# A minibinder for ThiN, side chain by side chain

The target is phosphomethylpyrimidine kinase / thiamin-phosphate synthase ThiN, from Euryarchaeota.

Target sequence: MSRELREEVLAGLSAAVEQLTRFMDPALIPEVGTNLAFALPGARTNDDVAAVQGRVVLLEGRVHPVGQVAFGASDHVARIVLTAMKFDPAMRSAGNIRYSPRIIEILEGMLLEICSFDREREPPGIRTMDWGVASCCRSGVPDVIFDRGAVGKEPMVRILCENPSDVAAIIMKVSTRMRTNGRSAST

Starting binder sequence: MEMTPEDRRELEEIQRKRRIHARVMIGPDGRYAEEKRELRRRLARAGGDEADHLREEIGVRDKVAETVARRFARRLRRLMRKVAAR

A model of the two together, with the target as the first chain:
Amino acid sequence: MSRELREEVLAGLSAAVEQLTRFMDPALIPEVGTNLAFALPGARTNDDVAAVQGRVVLLEGRVHPVGQVAFGASDHVARIVLTAMKFDPAMRSAGNIRYSPRIIEILEGMLLEICSFDREREPPGIRTMDWGVASCCRSGVPDVIFDRGAVGKEPMVRILCENPSDVAAIIMKVSTRMRTNGRSAST
Amino acid sequence: MEMTPEDRRELEEIQRKRRIHARVMIGPDGRYAEEKRELRRRLARAGGDEADHLREEIGVRDKVAETVARRFARRLRRLMRKVAAR
């Protein structure tokens, strides 16, 4: 697959990361950081998946991408995409944000398909996340896969789309709803 | 190609959600249409960074609507492939 496809993936991912940097609510960034990944068509390994080097973190109250977009830059979110692509090759992008029950309610209000898994039911000898993501994909890849965490494992929401601009748009819509409803709920 | 009762229920659920999305979220009286009208009113009085933010909020609603619509189409295609494989 050509240099042009790799450049297109990097450019699309970079544009989406710029939108998150400008418009994402910092409150959505989990303690481990956010990443956004975009895979080549037919991707099989992490080297076929572009992501943000060092993730997107909260720095001085701001959304901050630590490094540049590059292939092979993520293990966690790249594995989500690679797992989902086994069930639906078109689902080439994913990103992660903080979990809360309110975030799930917002996502449900967008009529997204949502699946969850329990990290403590993971079979022995299988990588933690691969099993849970695959279990959600057997009847078709949902838009959202979340878990409520476990001891030593932060709760997480994963948004899956065909491309990173769609993932970013969902995150930004959640950001808008979090800011509006949060302000309304306080005195 | 014979649909089971489960396949028919899945088809009906997909089509129901698709109709709700079209009417309740993106139609002229839907949530996104209402939100975009308010954002456009604010945009008419805005400049600089506020205007950029408001344009992005308008565009985000269009993008989410398109994403959900594509997802319904893909679910339908997958269901039809499953039925055809029996």

Every complex described here is a computed model, and every binding outcome is a prediction drawn from those models rather than a measurement.

## Binder helix 3 and the target's charged surface

Q: What happens when K63E/R71F puts an acid and an aromatic ring in place of two positive side chains on binder helix 3?

A: Predicted affinity falls. Binder Lys63 forms a salt bridge with target Asp166 and a hydrogen bond with target Ser165, and glutamate keeps neither. Binder Phe71 rests against target Leu112, Cys161 and Ile170 but loses arginine's salt bridge to target Asp143. Either lost charge pair could be responsible. The starting sequence remains the best design so far.

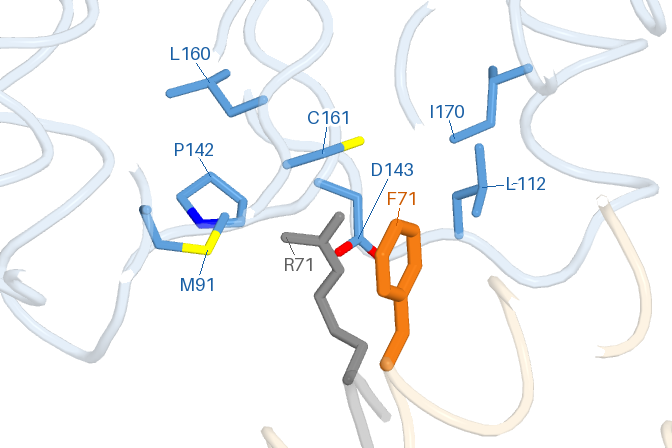
R71F near target Leu112, Asp143 and Ile170, with the old side chain in gray, the new one in orange and target residues in blue. Here and below, any dashes link polar atoms that lie close in one sampled model; the text follows the consensus of the predictions, so the two can differ.

Q: How does the binder fare with K17W/R78Y, which places aromatic rings on helices 1 and 3?

A: The pair is predicted to impair binding severely and is dropped. Binder Trp17 only grazes target Leu111, as lysine does. Binder Tyr78 keeps arginine's contact with target Gly140 and hydrogen-bonds to the backbone of target Arg138. However, the whole binder shifts, and its Thr67 loses hold of target Asp166. That movement may explain the loss, but it cannot be assigned to either replacement.

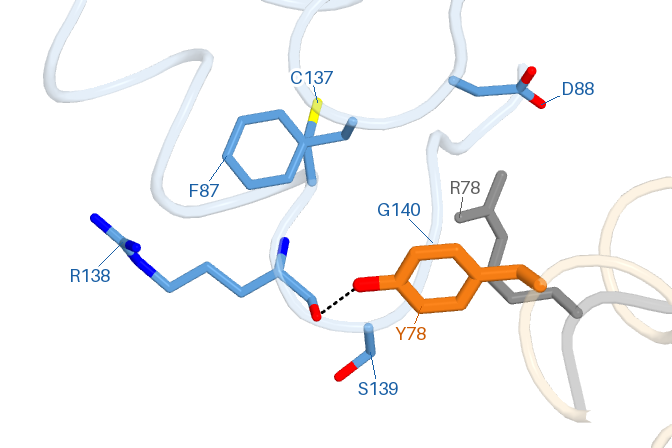
R78Y beside target Arg138, Ser139 and Gly140.

Q: What does R61L do in the middle of helix 3?

A: Predicted affinity rises, and this mutant becomes the best design so far. Binder Arg61 lies against target Lys173, bringing like charges together. Leucine keeps the contact without the charge, so it probably relieves repulsion while suiting the hydrocarbon stem of the lysine. Nearby, binder Glu57 gains a salt bridge to target Arg179.

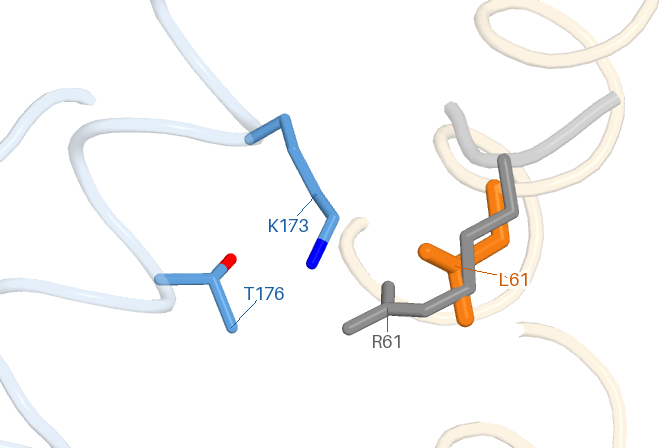
R61L with target Lys173 and Thr176.

## Target Leu111 and the charged patches

Q: On helix 1, how does H21F compare?

A: Predicted affinity hardly moves, so binder His21 stays. Either ring contacts target Leu111. Binder Val24 and Met25 gain hydrophobic contacts in the same area, but the bond from binder Lys63 to target Ser165 and the bridge from binder Glu57 to target Arg179 disappear. The gains and losses may cancel.

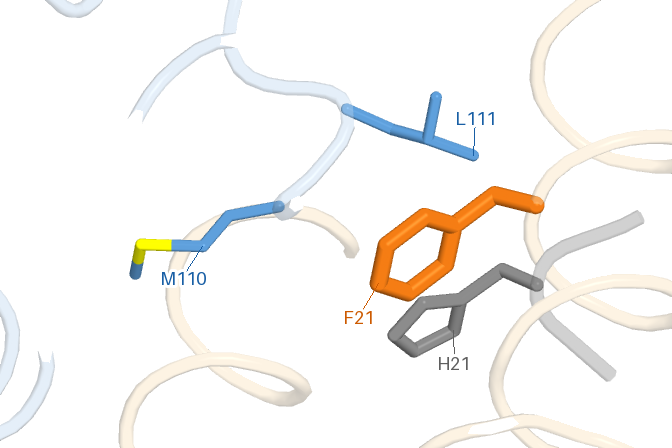
H21F next to target Met110 and Leu111.

Q: What follows from R74D, a charge reversal toward the end of helix 3?

A: Binding is predicted to stay about the same, and the replacement is not kept. Binder Arg74 touches target Met91 and pairs with target Asp143 and Glu162, whereas aspartate puts a negative charge near that glutamate. This looks unfavorable, and the contacts do not explain why it is tolerated.

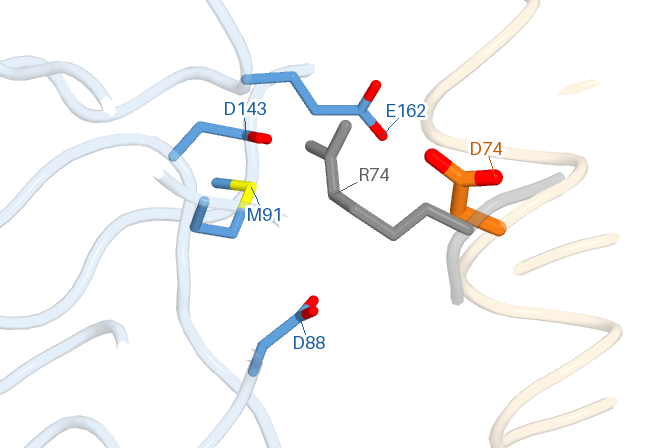
R74D among target Asp88, Met91, Asp143 and Glu162.

Q: And R31E/K63H, which alters helices 2 and 3 together?

A: This pair is predicted to improve binding, and both replacements join R61L in the best design so far. Binder Arg31 scarcely reaches the target, while Glu31 forms a salt bridge with target Arg177. Binder His63 trades lysine's salt bridge to target Asp166 for a hydrogen bond and stays against target Ser165 and Ala169. The new charge pair is a plausible cause, though neither replacement is tested alone.

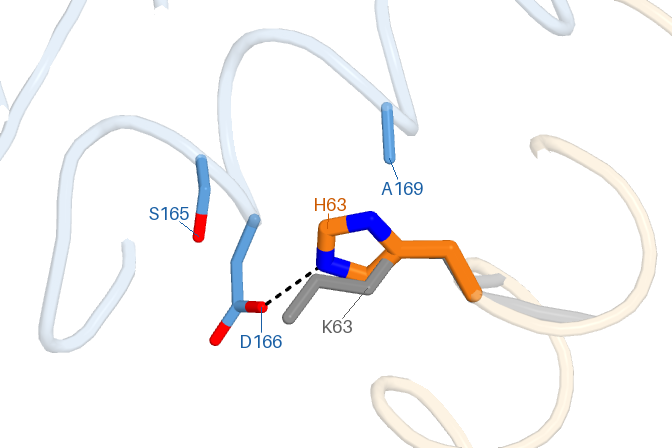
K63H facing target Ser165, Asp166 and Ala169.

Q: What if I20V/R70N shortens side chains on helices 1 and 3?

A: Predicted affinity holds level, and neither is carried forward. Binder Val20 still reaches target Leu111, as isoleucine does. Binder Asn70 gives up arginine's salt bridge to target Asp166 and finds no lasting partner. That aspartate may be adequately served by binder His63 and Thr67.

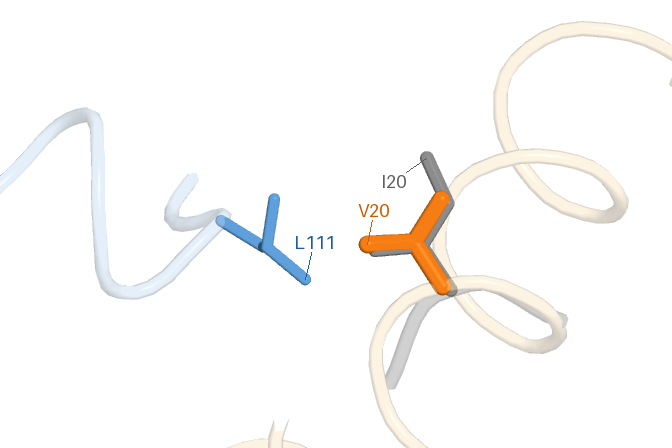
I20V beside target Leu111.

## Hydrophobic contacts at target Phe23 and Leu111

Q: What comes of E56M, which exchanges an acid on helix 3 for a flexible nonpolar chain?

A: Little changes in predicted binding, so binder Glu56 remains. Glutamate hydrogen-bonds to target Gln19 and leans on target Phe23. Methionine keeps the ring contact and reaches target Met172, but loses the hydrogen bond, apparently an even trade.

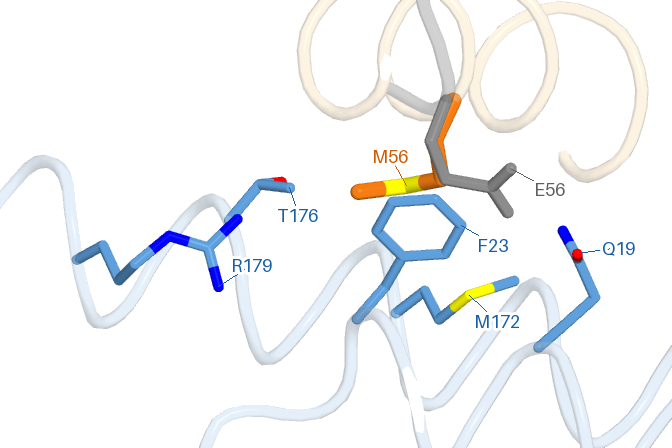
E56M with target Gln19, Phe23 and Met172.

Q: How does the complex respond to F72L, a smaller hydrophobic residue on helix 3?

A: Predicted affinity rises, making this mutant the best design so far. Binder Phe72 presses against target Leu111, which Leu72 only brushes. On helix 1, binder Lys17 and Met25 now meet that target leucine, Met25 also reaches target Met110, and binder His21 loses its contact. Removing the ring may give helix 1 room to settle on this patch.

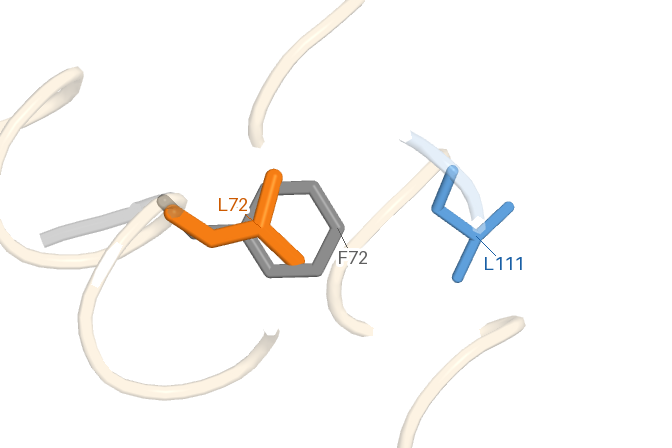
F72L next to target Leu111.

## Along helix 3, between target Asp143 and Phe23

Q: Does it matter which positive residue sits at binder position 71, as R71K tests?

A: Predicted affinity is essentially unchanged, and arginine is retained. Lysine preserves the salt bridge to target Asp143, while exchanging contact with target Met91 for contact with target Cys161 and a hydrogen bond to the backbone of target Leu160. The shared charge seems to matter more than the exact shape.

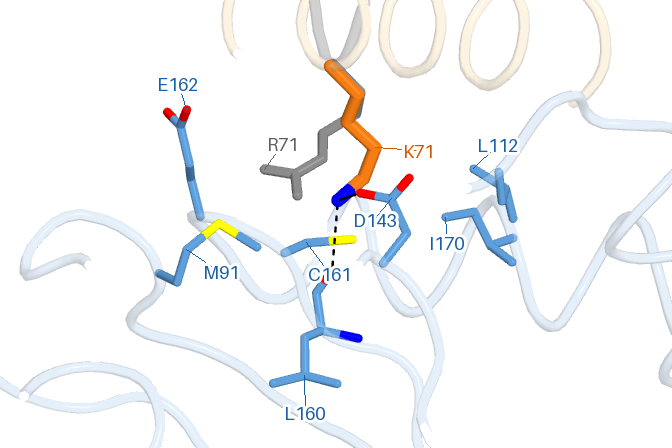
R71K near target Asp143, Leu160 and Cys161.

Q: With binder Leu72 now in place, what does E56M do?

A: Again, predicted binding is about the same, and glutamate stays. Methionine makes the same exchange of target Gln19 for target Met172. Added hydrogen bonds elsewhere, including one from binder His53 to target Arg179, bring no evident advantage.

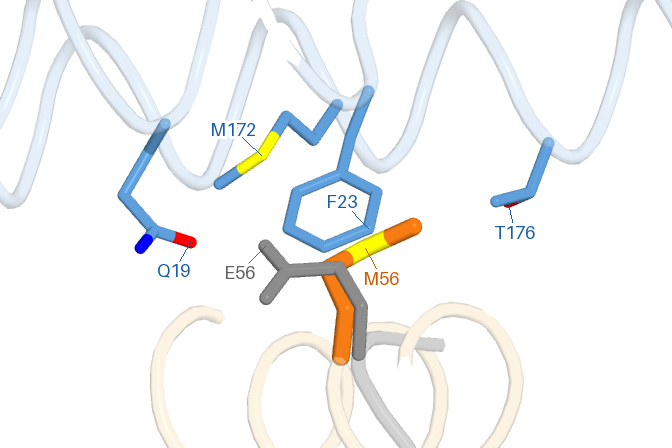
E56M amid target Gln19, Phe23, Met172 and Thr176.

Q: What about R70N on its own?

A: It leaves predicted affinity about where it is and is not adopted. The salt bridge from binder Arg70 to target Asp166 vanishes with nothing in its place. With no second replacement to mask a cost, this mutant suggests that the bridge is dispensable.

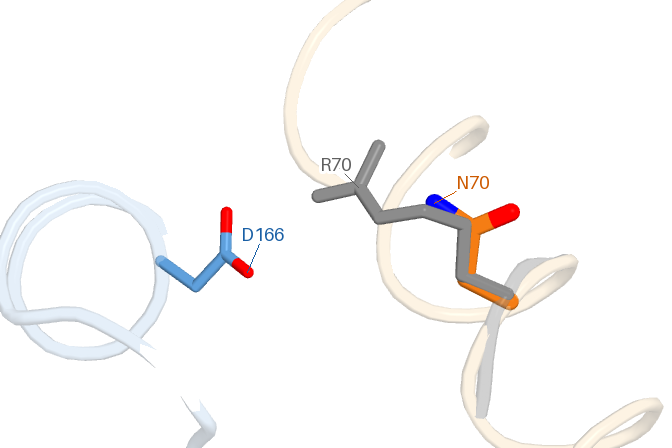
R70N beside target Asp166.

Q: What happens with K17E/R71W, an acid on helix 1 and a large ring on helix 3?

A: Predicted affinity falls sharply, and the mutant is set aside. Binder Glu17 touches target Leu111 just as lysine does. Binder Trp71 lies against target Glu113 and hydrogen-bonds to target Asp143, but cannot supply arginine's salt bridge. Losing that charge is a likely cause, even though binder Arg74 now pairs with the aspartate. The reversal at binder position 17 may also contribute.

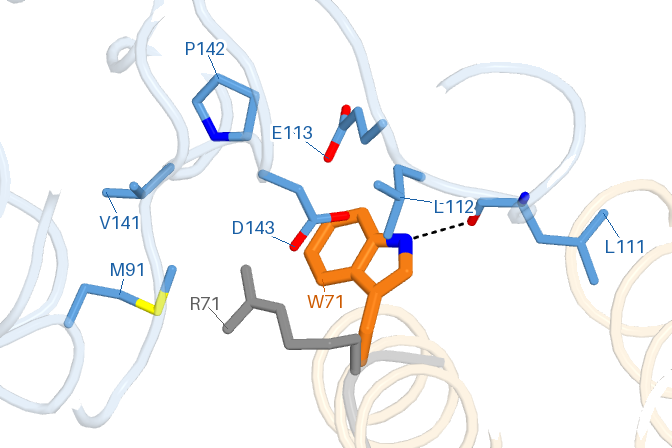
R71W with target Met91, Glu113 and Asp143.

Q: How does tryptophan fare near the start of helix 3, in H53W?

A: No clear change in binding is predicted, so histidine stays. Binder His53 already contacts target Phe23. Tryptophan keeps that contact and extends to target Arg179, but the extra surface appears to add little.

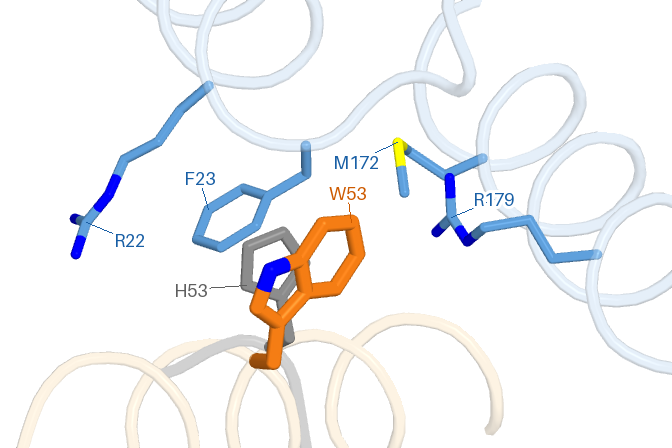
H53W near target Phe23 and Arg179.

Q: What does R71P do, with proline's ring joined to the backbone of helix 3?

A: It is predicted to impair binding greatly and is rejected. Binder Arg71 contacts target Met91 and pairs with target Asp143, while proline only skims the aspartate. This fits a need for positive charge here, although proline also lacks the backbone hydrogen that helices use for bonding and may destabilize the binder.

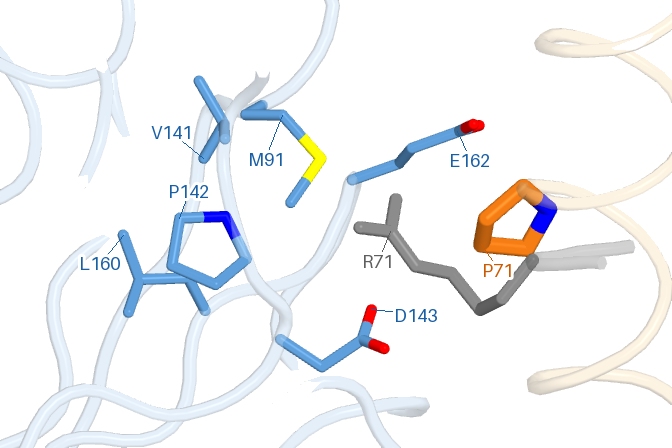
R71P facing target Met91 and Asp143.

Q: What is the effect of E57N, a shorter, neutral side chain on helix 3?

A: Predicted affinity stays much the same, and glutamate is kept. Binder Glu57 rests on target Thr176, and asparagine hydrogen-bonds to that same threonine. A negative charge seems unnecessary beside this neutral partner.

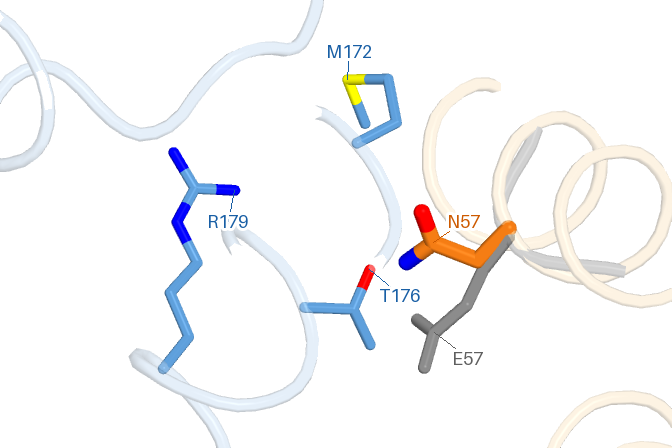
E57N with target Met172, Thr176 and Arg179.

Q: And a branched hydrophobic residue farther along that helix, R74I?

A: The predicted effect on binding is negligible, and the best design so far stands. Binder Arg74 here bridges to target Asp88 and Glu162, while isoleucine hardly reaches the latter. Binder Arg70 takes up a bridge to target Glu162, which may compensate. Since aspartate is also tolerated, binder position 74 probably contributes little.

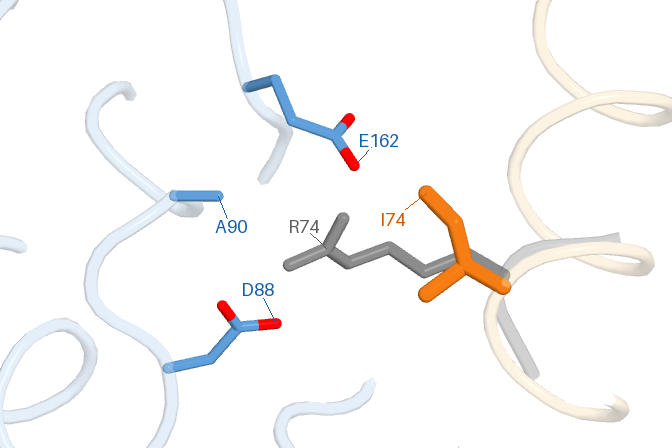
R74I beside target Asp88, Ala90 and Glu162.

## The interface as a whole

The best design overall carries R31E/R61L/K63H/F72L. Its predicted binding is far better than that of the starting design, and its interface is modeled with confidence.

Final binder sequence: MEMTPEDRRELEEIQRKRRIHARVMIGPDGEYAEEKRELRRRLARAGGDEADHLREEIGVLDHVAETVARRLARRLRRLMRKVAAR

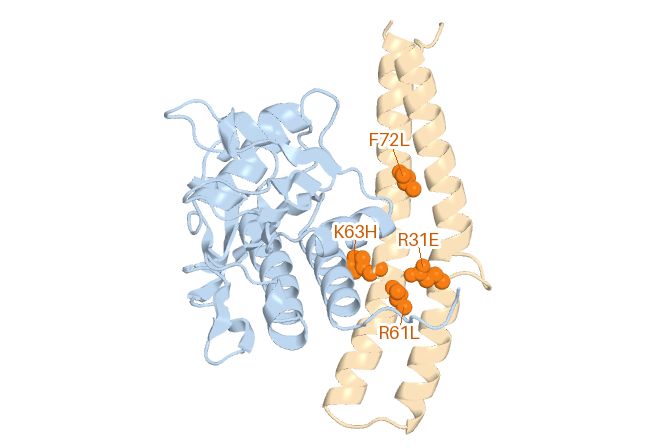
The final complex, with the target in pale blue, the binder in pale orange and the side chains of R31E/R61L/K63H/F72L as orange spheres.

The predictions favor a nonpolar center on binder helix 3, where Val60, Leu61 and Val64 cover target Ala169, Met172 and Lys173. Around it, they favor complementary polar groups: binder Glu31 and Glu35 toward the basic patch of target Lys173 and Arg177, and binder His63 and Thr67 as hydrogen-bond partners for target Asp166. Binder position 71 does best with arginine or lysine facing target Asp143. At target Met110 and Leu111, the models prefer contact from binder helix 1, with leucine rather than phenylalanine at binder position 72.

Binder positions 20, 21, 53, 56, 57, 70 and 74 tolerate the replacements tried, so a visible salt bridge or an added contact need not change predicted affinity. The predictions argue against a positive charge at binder position 61 and against proline at 71. Aromatic rings at binder positions 17, 71 and 78 and glutamate at 17 or 63 also deserve caution, though that evidence comes only from paired replacements.